Researcher: The target is tumor necrosis factor ligand superfamily member 13-like, from Otophysi.

Target sequence: MAEITQRSRPLDTARDEGGICCDSAVCYGASGYHRFPERRTHAAGRDKRDVTKQRKRREKRHTFLHLVPVSSQSYNGHDTTVLSWAVGQSRGQGLQVSADTVTVEAEGTYFIYSQVLYKDTTWVMGHVITKRLKGAETKLMKCLKSMPSNVSQPLNTCYTAGIYFLESGSTLQLSVPRKSAELILTAHTTFMGLFNI

Starting minibinder: MRKFRITLKGLPKDSLQNNNYISSDLRIEEENVDEKTTHILIIPFKDDEKSDRIVQEIADQIKAFLDDDETLTLEEIEN

Co-folded model of the target and the binder:
Amino acid sequence: MAEITQRSRPLDTARDEGGICCDSAVCYGASGYHRFPERRTHAAGRDKRDVTKQRKRREKRHTFLHLVPVSSQSYNGHDTTVLSWAVGQSRGQGLQVSADTVTVEAEGTYFIYSQVLYKDTTWVMGHVITKRLKGAETKLMKCLKSMPSNVSQPLNTCYTAGIYFLESGSTLQLSVPRKSAELILTAHTTFMGLFNI
Amino acid sequence: MRKFRITLKGLPKDSLQNNNYISSDLRIEEENVDEKTTHILIIPFKDDEKSDRIVQEIADQIKAFLDDDETLTLEEIEN
């Protein structure tokens, strides 16, 4: 009984529910046996609109932004390498990216994830996602990974994810706290993204 | 054999991923002391200047990720 087949019917194929309705509107409001309906009648209009509104509320429609890497760069005087992004996939409004900066226009709670593939001949690599808002700066997320040794081409990834509330105007930037870090910018292995929950 | 300990305070446990490994020069082991304190043990195979430099490099590389309220200390310890 919990599974009502009617709820699985595609809305656009909801035919006239047999109703009657002639232009369905029939029933209400006709005098005699033909009353109808009315125009607009009653029931049908209401139900369809109501169902559509309810389905929109029940669908999980996340605003999301999934980014793929374009380049990395170090600035003179800084011991960091910053990644710049392009949109891989996106939906909705309220999240933008420009070069190395993600801007959160729609405040909310977000699932944030990132992975970077490193090819560095060193001991420890990783990345930081820094949140900035109104002049304040926080290392919101950190991913630290030891690198393999005893190999001529060491490779490793660091993946991290978390859930954070972000105010409107917050920006996010992914950086590696190492000058001229050696990274592999392949979209399947280096990426960053977020979606509201 | 000499042992060095890096103590990280203020970071969640398991913040350094994949930190139990061996190289031709040393072995690294991790133990979490509590939710916000991690020890990283570094055990070089040789007692030489190269090993001292590598130990310091590892400490410096980890330190680069820390916020102001997070700390790293490095000390040599006995067995």
């Amino acid at each position: 009984m919990a599974e009502i087949t009617q709820r699985s019917r595609p809305l656009d194929t909801a035919r006239d529910e047999g109703g009657i309705c002639c232009d369905s509107a029939v029933c209400y409001g006709a005098s005699g046996y033909h009353r109808f309906p009315e125009r607009r009648t009653h029931a049908a209009g209401r139900d369809k609109r109501d169902v559509t509104k309810q389905r929109k509320r029940r669908e999980k429609r996340h605003t999301f932004l999934h980014l793929v890497p374009v380049s990395s760069q170090s600035y003179n005087g800084h011991d960091t390498t910053v990644l710049s992004w392009a949109v891989g996939q996106s939906r909705g409004q309220g999240l933008q990216v420009s070069a190395d900066t993600v801007t959160v226009e729609a405040e909310g709670t977000y699932f944030i994830y990132s992975q970077v593939l490193y090819k560095d001949t060193t001991w420890v690599m990783g990345h930081v996602i820094t949140k900035r808002l109104k002049g304040a700066e926080t290392k919101l997320m950190k991913c630290l990974k030891s690198m393999p040794s005893n190999v001529s081409q060491p490779l490793n990834t660091c993946y991290t994810a978390g859930i954070y509330f972000l105010e409107s105007g917050s920006t996010l930037q992914l950086s590696v706290p190492r000058k001229s870090a050696e990274l592999i910018l392949t979209a399947h292995t280096t990426f960053m993204g977020l979606f509201n929950i | 054999m000499r042992k060095f300990r890096i103590t990280l305070k203020g970071l969640p446990k398991d913040s350094l991923q994949n930190n139990n490994y061996i190289s031709s020069d040393l072995r690294i082991e991790e133990e979490n002391v509590d939710e916000k304190t991690t020890h990283i043990l570094i055990i070089p195979f040789k007692d030489d200047e190269k090993s001292d430099r590598i130990v310091q490099e590892i400490a410096d590389q980890i330190k680069a990720f820390l916020d102001d309220d997070e700390t790293l200390t490095l000390e040599e310890i006995e067995n």

Modeller: All structures and outcomes here are computed predictions, untested by experiment.

Researcher: What does the binder substitution Ile22Glu do?

Modeller: It ranks lower, so the starting design remains the running best. Loop residue Ile22 only grazes target Asn150, and glutamate finds no lasting partner. So small a contact change leaves the drop unexplained.

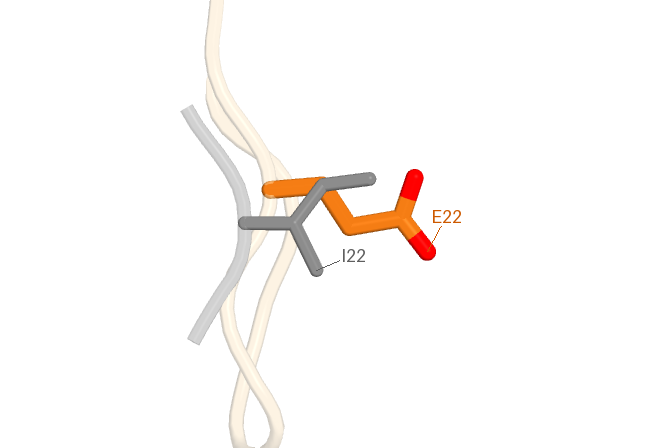
Ile22Glu, with no target residue near enough to draw; close-ups show old side chains gray, new ones orange and target residues blue. Dashes in these pictures mark polar contacts in a single prediction; the text goes by what most predictions agree on, which may be fewer bonds.

Researcher: And Gln17Glu/Asn19Gln/Gln61Glu?

Modeller: This variant comes out behind in the prediction. Loop residue Gln17 hydrogen-bonds to the backbone of target Leu144, Ser146 and Tyr159, whereas Glu17 merely brushes target Lys145. That loss may outweigh Gln19's new hydrogen bonds to target Ser146 and a salt bridge from Glu61, in the first helix, to target Arg178.

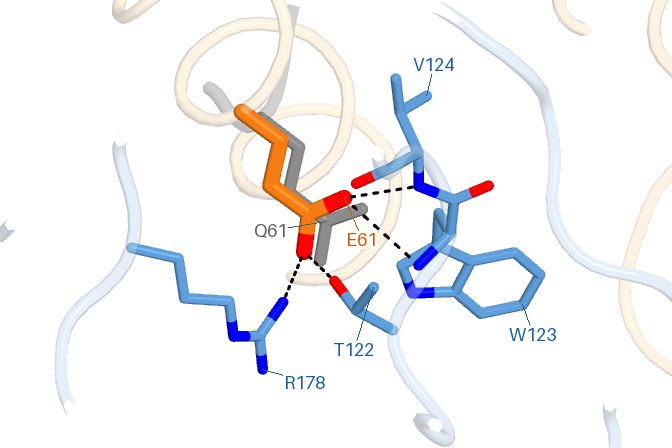
Gln61Glu beside target Thr122, Trp123, Val124 and Arg178.

Researcher: What about Asn19Ile/Ile22Glu/Gln61Glu?

Modeller: It is predicted to stabilize the complex and becomes the running best. Asn19 has no stable contact, but Ile19 rests against target Val124 and Lys145, and binder Ser15 gains backbone pairing with target Leu144. Glu61 loses a hydrogen bond to target Thr122 but keeps those to the Trp123 and Val124 backbone. Since Ile22Glu alone ranks lower, the new hydrophobic packing is a plausible contributor, though it isn't isolated.

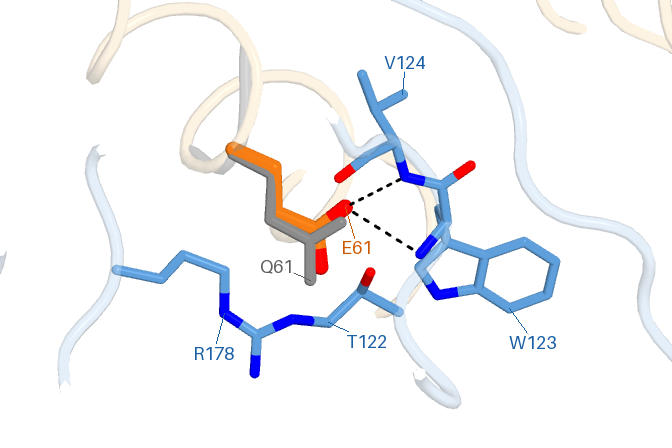
Gln61Glu with target Thr122, Trp123, Val124 and Arg178.

Researcher: How does Leu16Ile/Phe65Tyr/Glu70Met fare?

Modeller: It ranks lower. Ile16 still touches target Leu144. Tyr65 keeps phenylalanine's packing across target Gly126, His127, Val128, Leu144 and Pro177, and adds a hydrogen bond to Gly126. Uncharged Met70, however, forfeits the salt bridge to target Lys142, one possible cost.

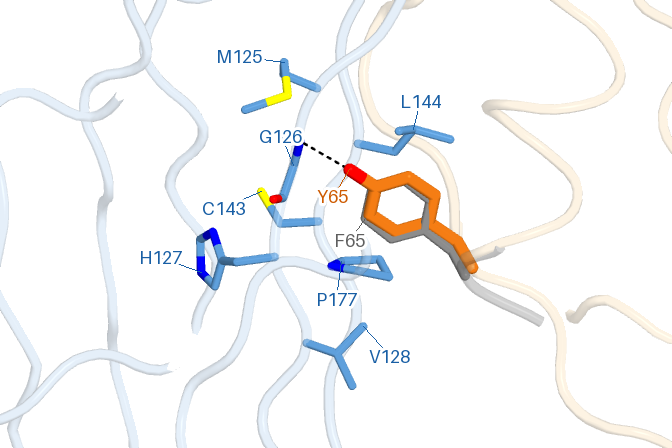
Phe65Tyr among target Gly126, His127, Val128, Leu144 and Pro177.

Researcher: What happens with Asn20Tyr/Glu57Pro/Leu66His?

Modeller: It falls far behind in the prediction, with no reliable placement on the target. In the running best, Asn20 skims target Ser146, Glu57 hydrogen-bonds to target Trp123, and Leu66's backbone bonds to target Lys139. Proline lacks a backbone NH and could disrupt the helix at position 57, but that is an inference.

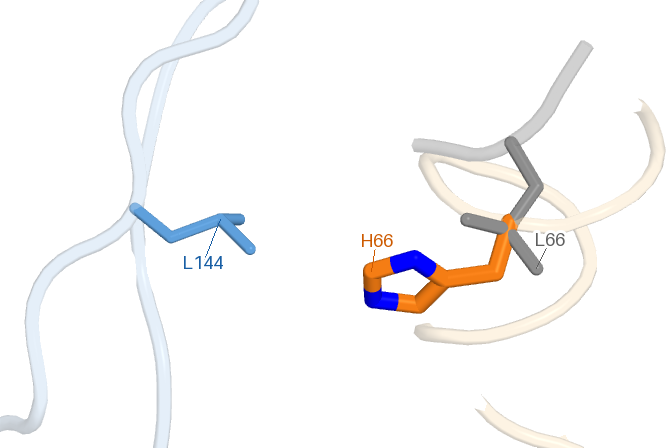
Leu66His near target Leu144.

Researcher: And Asn18Ser/Ser24Thr/Leu66Asp?

Modeller: This is predicted to impair binding severely, and the binder shifts. Ser18 loses asparagine's packing on target Lys145 and the backbone hydrogen bond to Ser146, while Thr24 loses a faint contact with target Asn150. Asp66 swaps the bond to target Lys139 for a salt bridge with Lys142. Binder Ser15 now pairs with target Ser146 instead of Leu144, suggesting the loop has slipped along the strand.

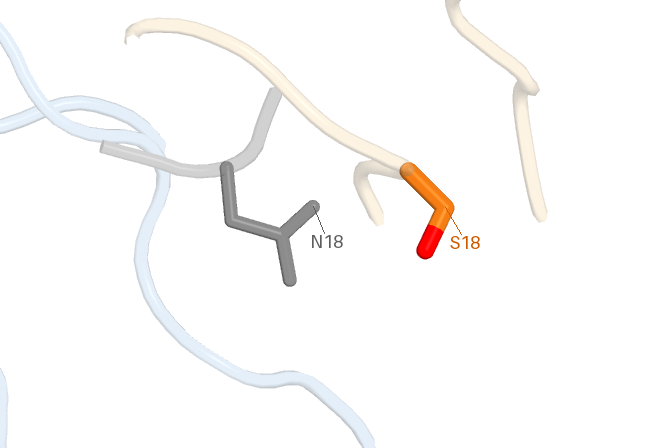
Asn18Ser, with the old binder overlaid on the new pose and no target residue in drawing range.

Researcher: What does Asp67Ser do?

Modeller: It is predicted to improve binding and joins the running best. In the loop after the first helix, Asp67 lies against target Lys139 and forms a salt bridge with Lys142; serine simply hydrogen-bonds to Lys142. Binder Glu70 already pairs with that lysine, so a small neutral neighbor may avoid crowding negative charges.

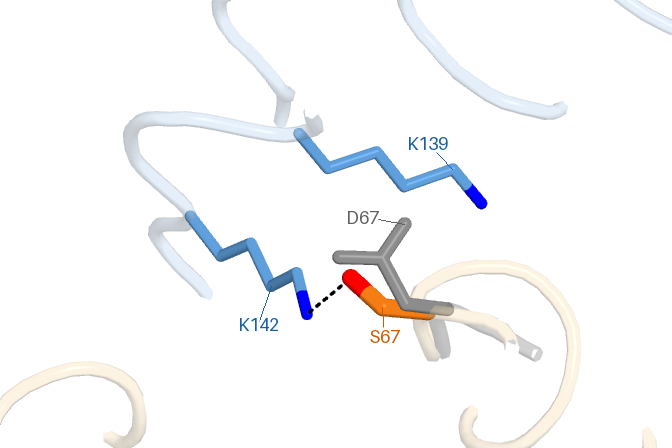
Asp67Ser beside target Lys139 and Lys142.

Researcher: How about Gln17Met/Asn18Trp/Glu61Leu?

Modeller: It ranks far lower. Met17 keeps backbone pairing with target Leu144 but loses the hydrogen bond to Tyr159. Trp18 leaves target Ser146 for Val124, and Leu61 cannot reproduce glutamate's bonds to the backbone of target Trp123 and Val124. Hydrophobic contact seems a poor replacement for these polar anchors.

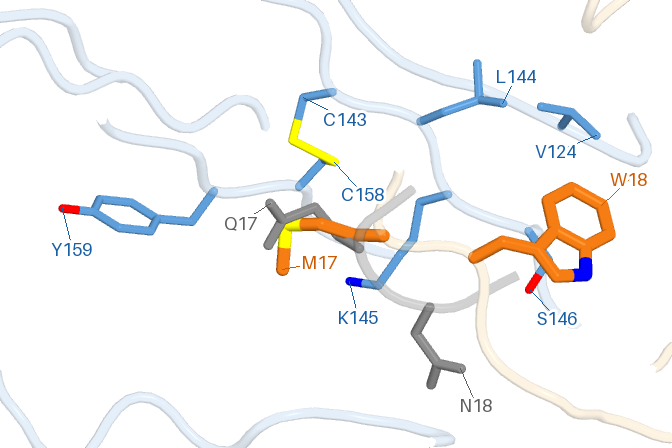
Gln17Met/Asn18Trp near target Val124, Leu144, Ser146 and Tyr159, with the old binder overlaid on the new pose.

Researcher: And Ser15Phe/Asp25Met/Glu57Val?

Modeller: These are predicted to destabilize the complex. Phe15 leans on target Lys142 and Leu144, but binder positions 15 and 17 both lose backbone pairing with Leu144, perhaps because the ring displaces the loop. Val57 gives up the hydrogen bond to target Trp123, and Met25 a marginal contact with target Asn150.

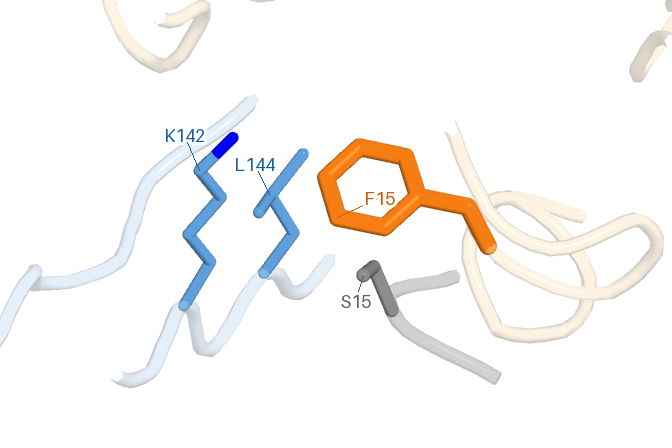
Ser15Phe by target Lys142 and Leu144, with the old binder overlaid on the new pose.

Researcher: What about Leu16Val?

Modeller: It ranks about level, and the running best keeps leucine. The shorter valine hardly reaches target Leu144, while other loop contacts come and go. Full packing here appears dispensable.

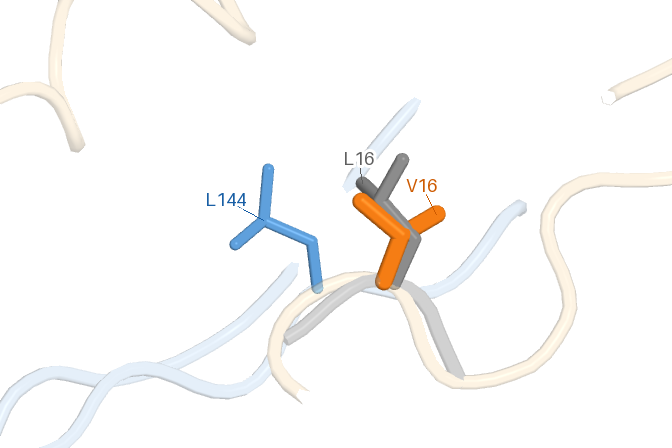
Leu16Val next to target Leu144.

Researcher: How does Tyr21Val/Asn32Tyr/His39Leu do?

Modeller: It comes out ahead in the prediction, and all three substitutions carry forward. Val21 gives up tyrosine's packing on target Pro148 and hydrogen bonds to Ser149, leaving only light contacts. Binder Ser23 and Glu57 now pack against target Trp123, though Glu57 loses its hydrogen bond. Positions 32 and 39, in the second and third strands, have no persistent target contact before or after. A smaller residue 21 may let the loop settle, or the strand changes may help the fold.

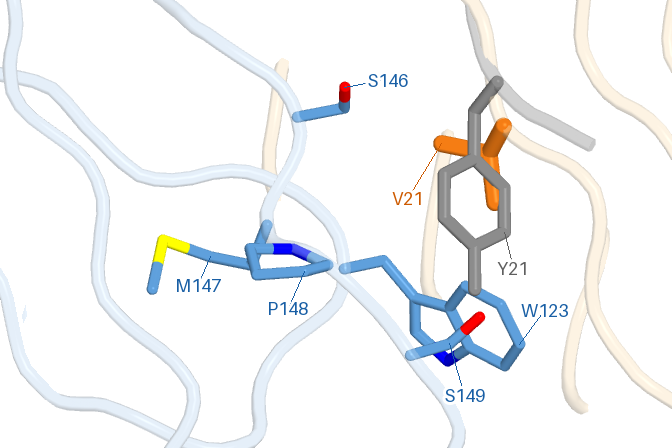
Tyr21Val near target Trp123, Ser146, Pro148 and Ser149.

Researcher: And Leu16Phe/Ser23Ile/Glu61Arg?

Modeller: The variant ranks much lower, with a shifted pose. Phe16 and Ile23 keep their respective contacts with target Leu144 and Trp123. Arg61 bonds to target Thr122 but loses the hydrogen bonds to the Trp123 and Val124 backbone, and brings positive charge close to target Arg178. Repulsion there is a likely contributor.

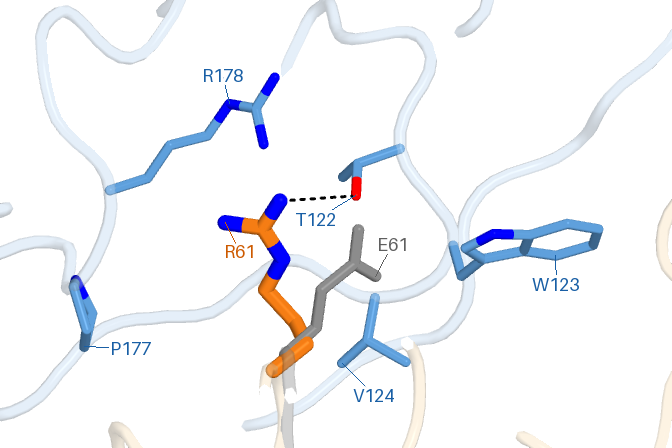
Glu61Arg beside target Thr122, Trp123, Val124 and Arg178.

Researcher: What comes of Leu11Phe/Glu22Gln/Glu70Arg?

Modeller: A large predicted destabilization, with the binder docked differently. Gln22 moves from the fringe near target Ser149 to bond with Leu144, Ser146 and Tyr159, much as binder Gln17 does in the starting design. Phe11 loses a slight contact with target Lys142, and Arg70 loses the salt bridge to it. Reversing that charge may help dislodge the pose.

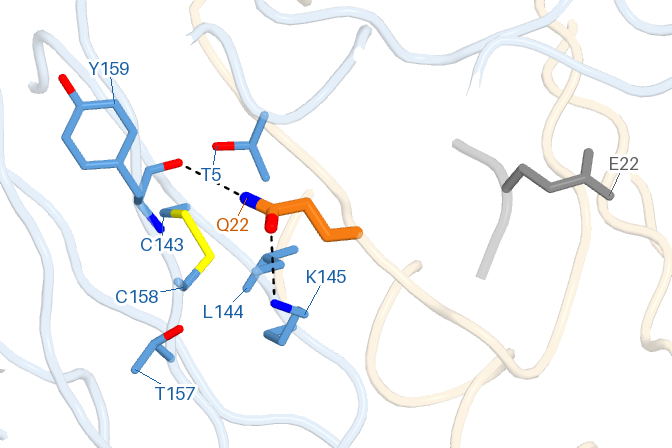
Glu22Gln near target Leu144, Lys145 and Tyr159, with the old binder overlaid on the new pose.

Researcher: How about Ile19Lys/Glu22Asp/Ile54Val?

Modeller: It lands far behind in the prediction. Lys19 retains little of isoleucine's packing on target Ser146, although Asp22 gains backbone hydrogen bonds to target Ser149 and Asn150. Helix residue Val54 still meets target Trp123, but binder Glu57 no longer does. Thinner packing may be responsible, though the contacts don't clearly explain so large a drop.

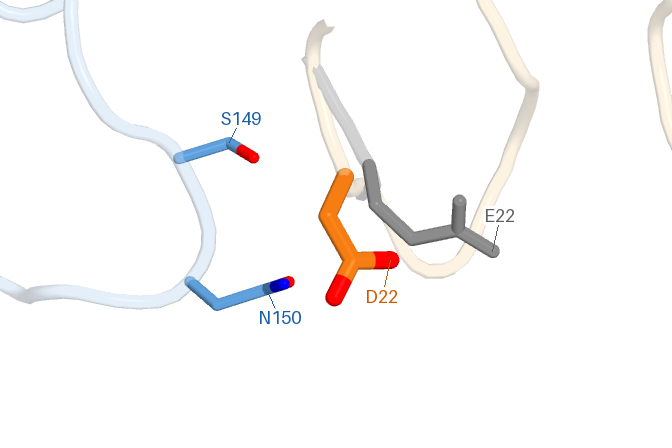
Glu22Asp beside target Ser149 and Asn150.

Researcher: And Gln17Phe/Ile62Val/Ala64Ile?

Modeller: These are predicted to impair binding greatly, and the pose moves. Phe17 touches target Leu144 but loses glutamine's hydrogen bonds to Leu144 and Tyr159. In the helix, Val62 keeps contact with target Val124, while Ile64 stays on target Pro177 but loses its backbone bond to Lys139. Again, lost hydrogen bonds are a plausible cause.

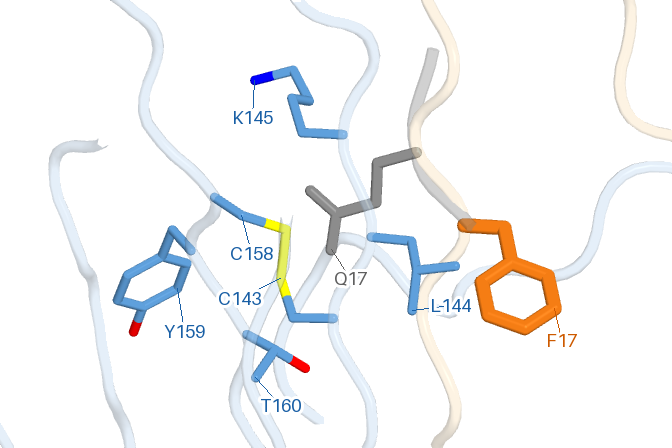
Gln17Phe among target Leu144, Lys145, Cys158 and Tyr159.

Researcher: What does Ser24Asp do?

Modeller: The ranking is essentially unchanged, and serine stays. Both residues only skim target Asn150, so the added charge appears to find no use at this edge.

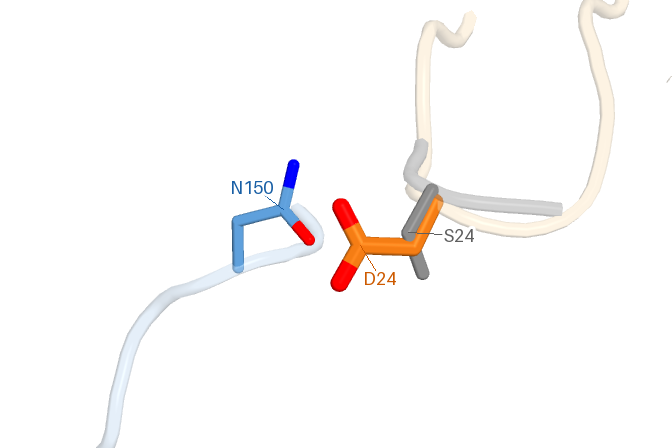
Ser24Asp near target Asn150.

Researcher: And Ala64Val?

Modeller: It ranks lower. Valine still meets target Pro177, but the backbone bond to target Lys139 disappears, as with isoleucine, and binder Gln17 loses its bond to target Tyr159. A branched side chain probably fits this helix position less well than alanine.

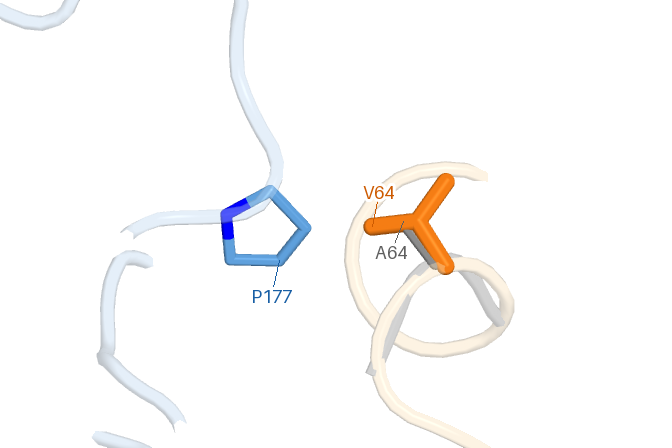
Ala64Val against target Pro177.

Researcher: Which design is best overall?

Modeller: The one carrying Asn19Ile/Tyr21Val/Ile22Glu/Asn32Tyr/His39Leu/Gln61Glu/Asp67Ser. It ranks far higher than the start, with a confidently predicted interface.

Final sequence: MRKFRITLKGLPKDSLQNINVESSDLRIEEEYVDEKTTLILIIPFKDDEKSDRIVQEIADEIKAFLSDDETLTLEEIEN

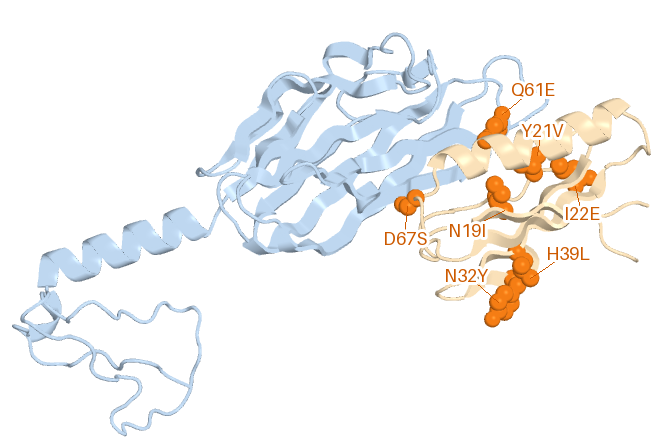
The final complex, with the target pale blue, the binder pale orange and side chains that differ from the start as orange spheres.

Researcher: What does this target want from a binder?

Modeller: The predictions favor a loop, binder residues 15 to 20, that hydrogen-bonds along target Leu144 to Ser146, with small Ser15, polar Gln17 and Asn18, and hydrophobic Ile19. The helix supplies hydrophobic packing: Ile54 and Ile58 on target Trp123, Ile62 on Val124, and aromatic Phe65 across Gly126 to Val128, Leu144 and Pro177. They also favor a hydrogen-bond acceptor at binder position 61, alanine at 64, and neutral Ser67 with acidic Glu70 facing target Lys142.

They disfavor branching at 64 and, judging from combined substitutions only, hydrophobic replacements at 15, 17 and 18, proline in the helix, and positive charge at 19, 61 or 70.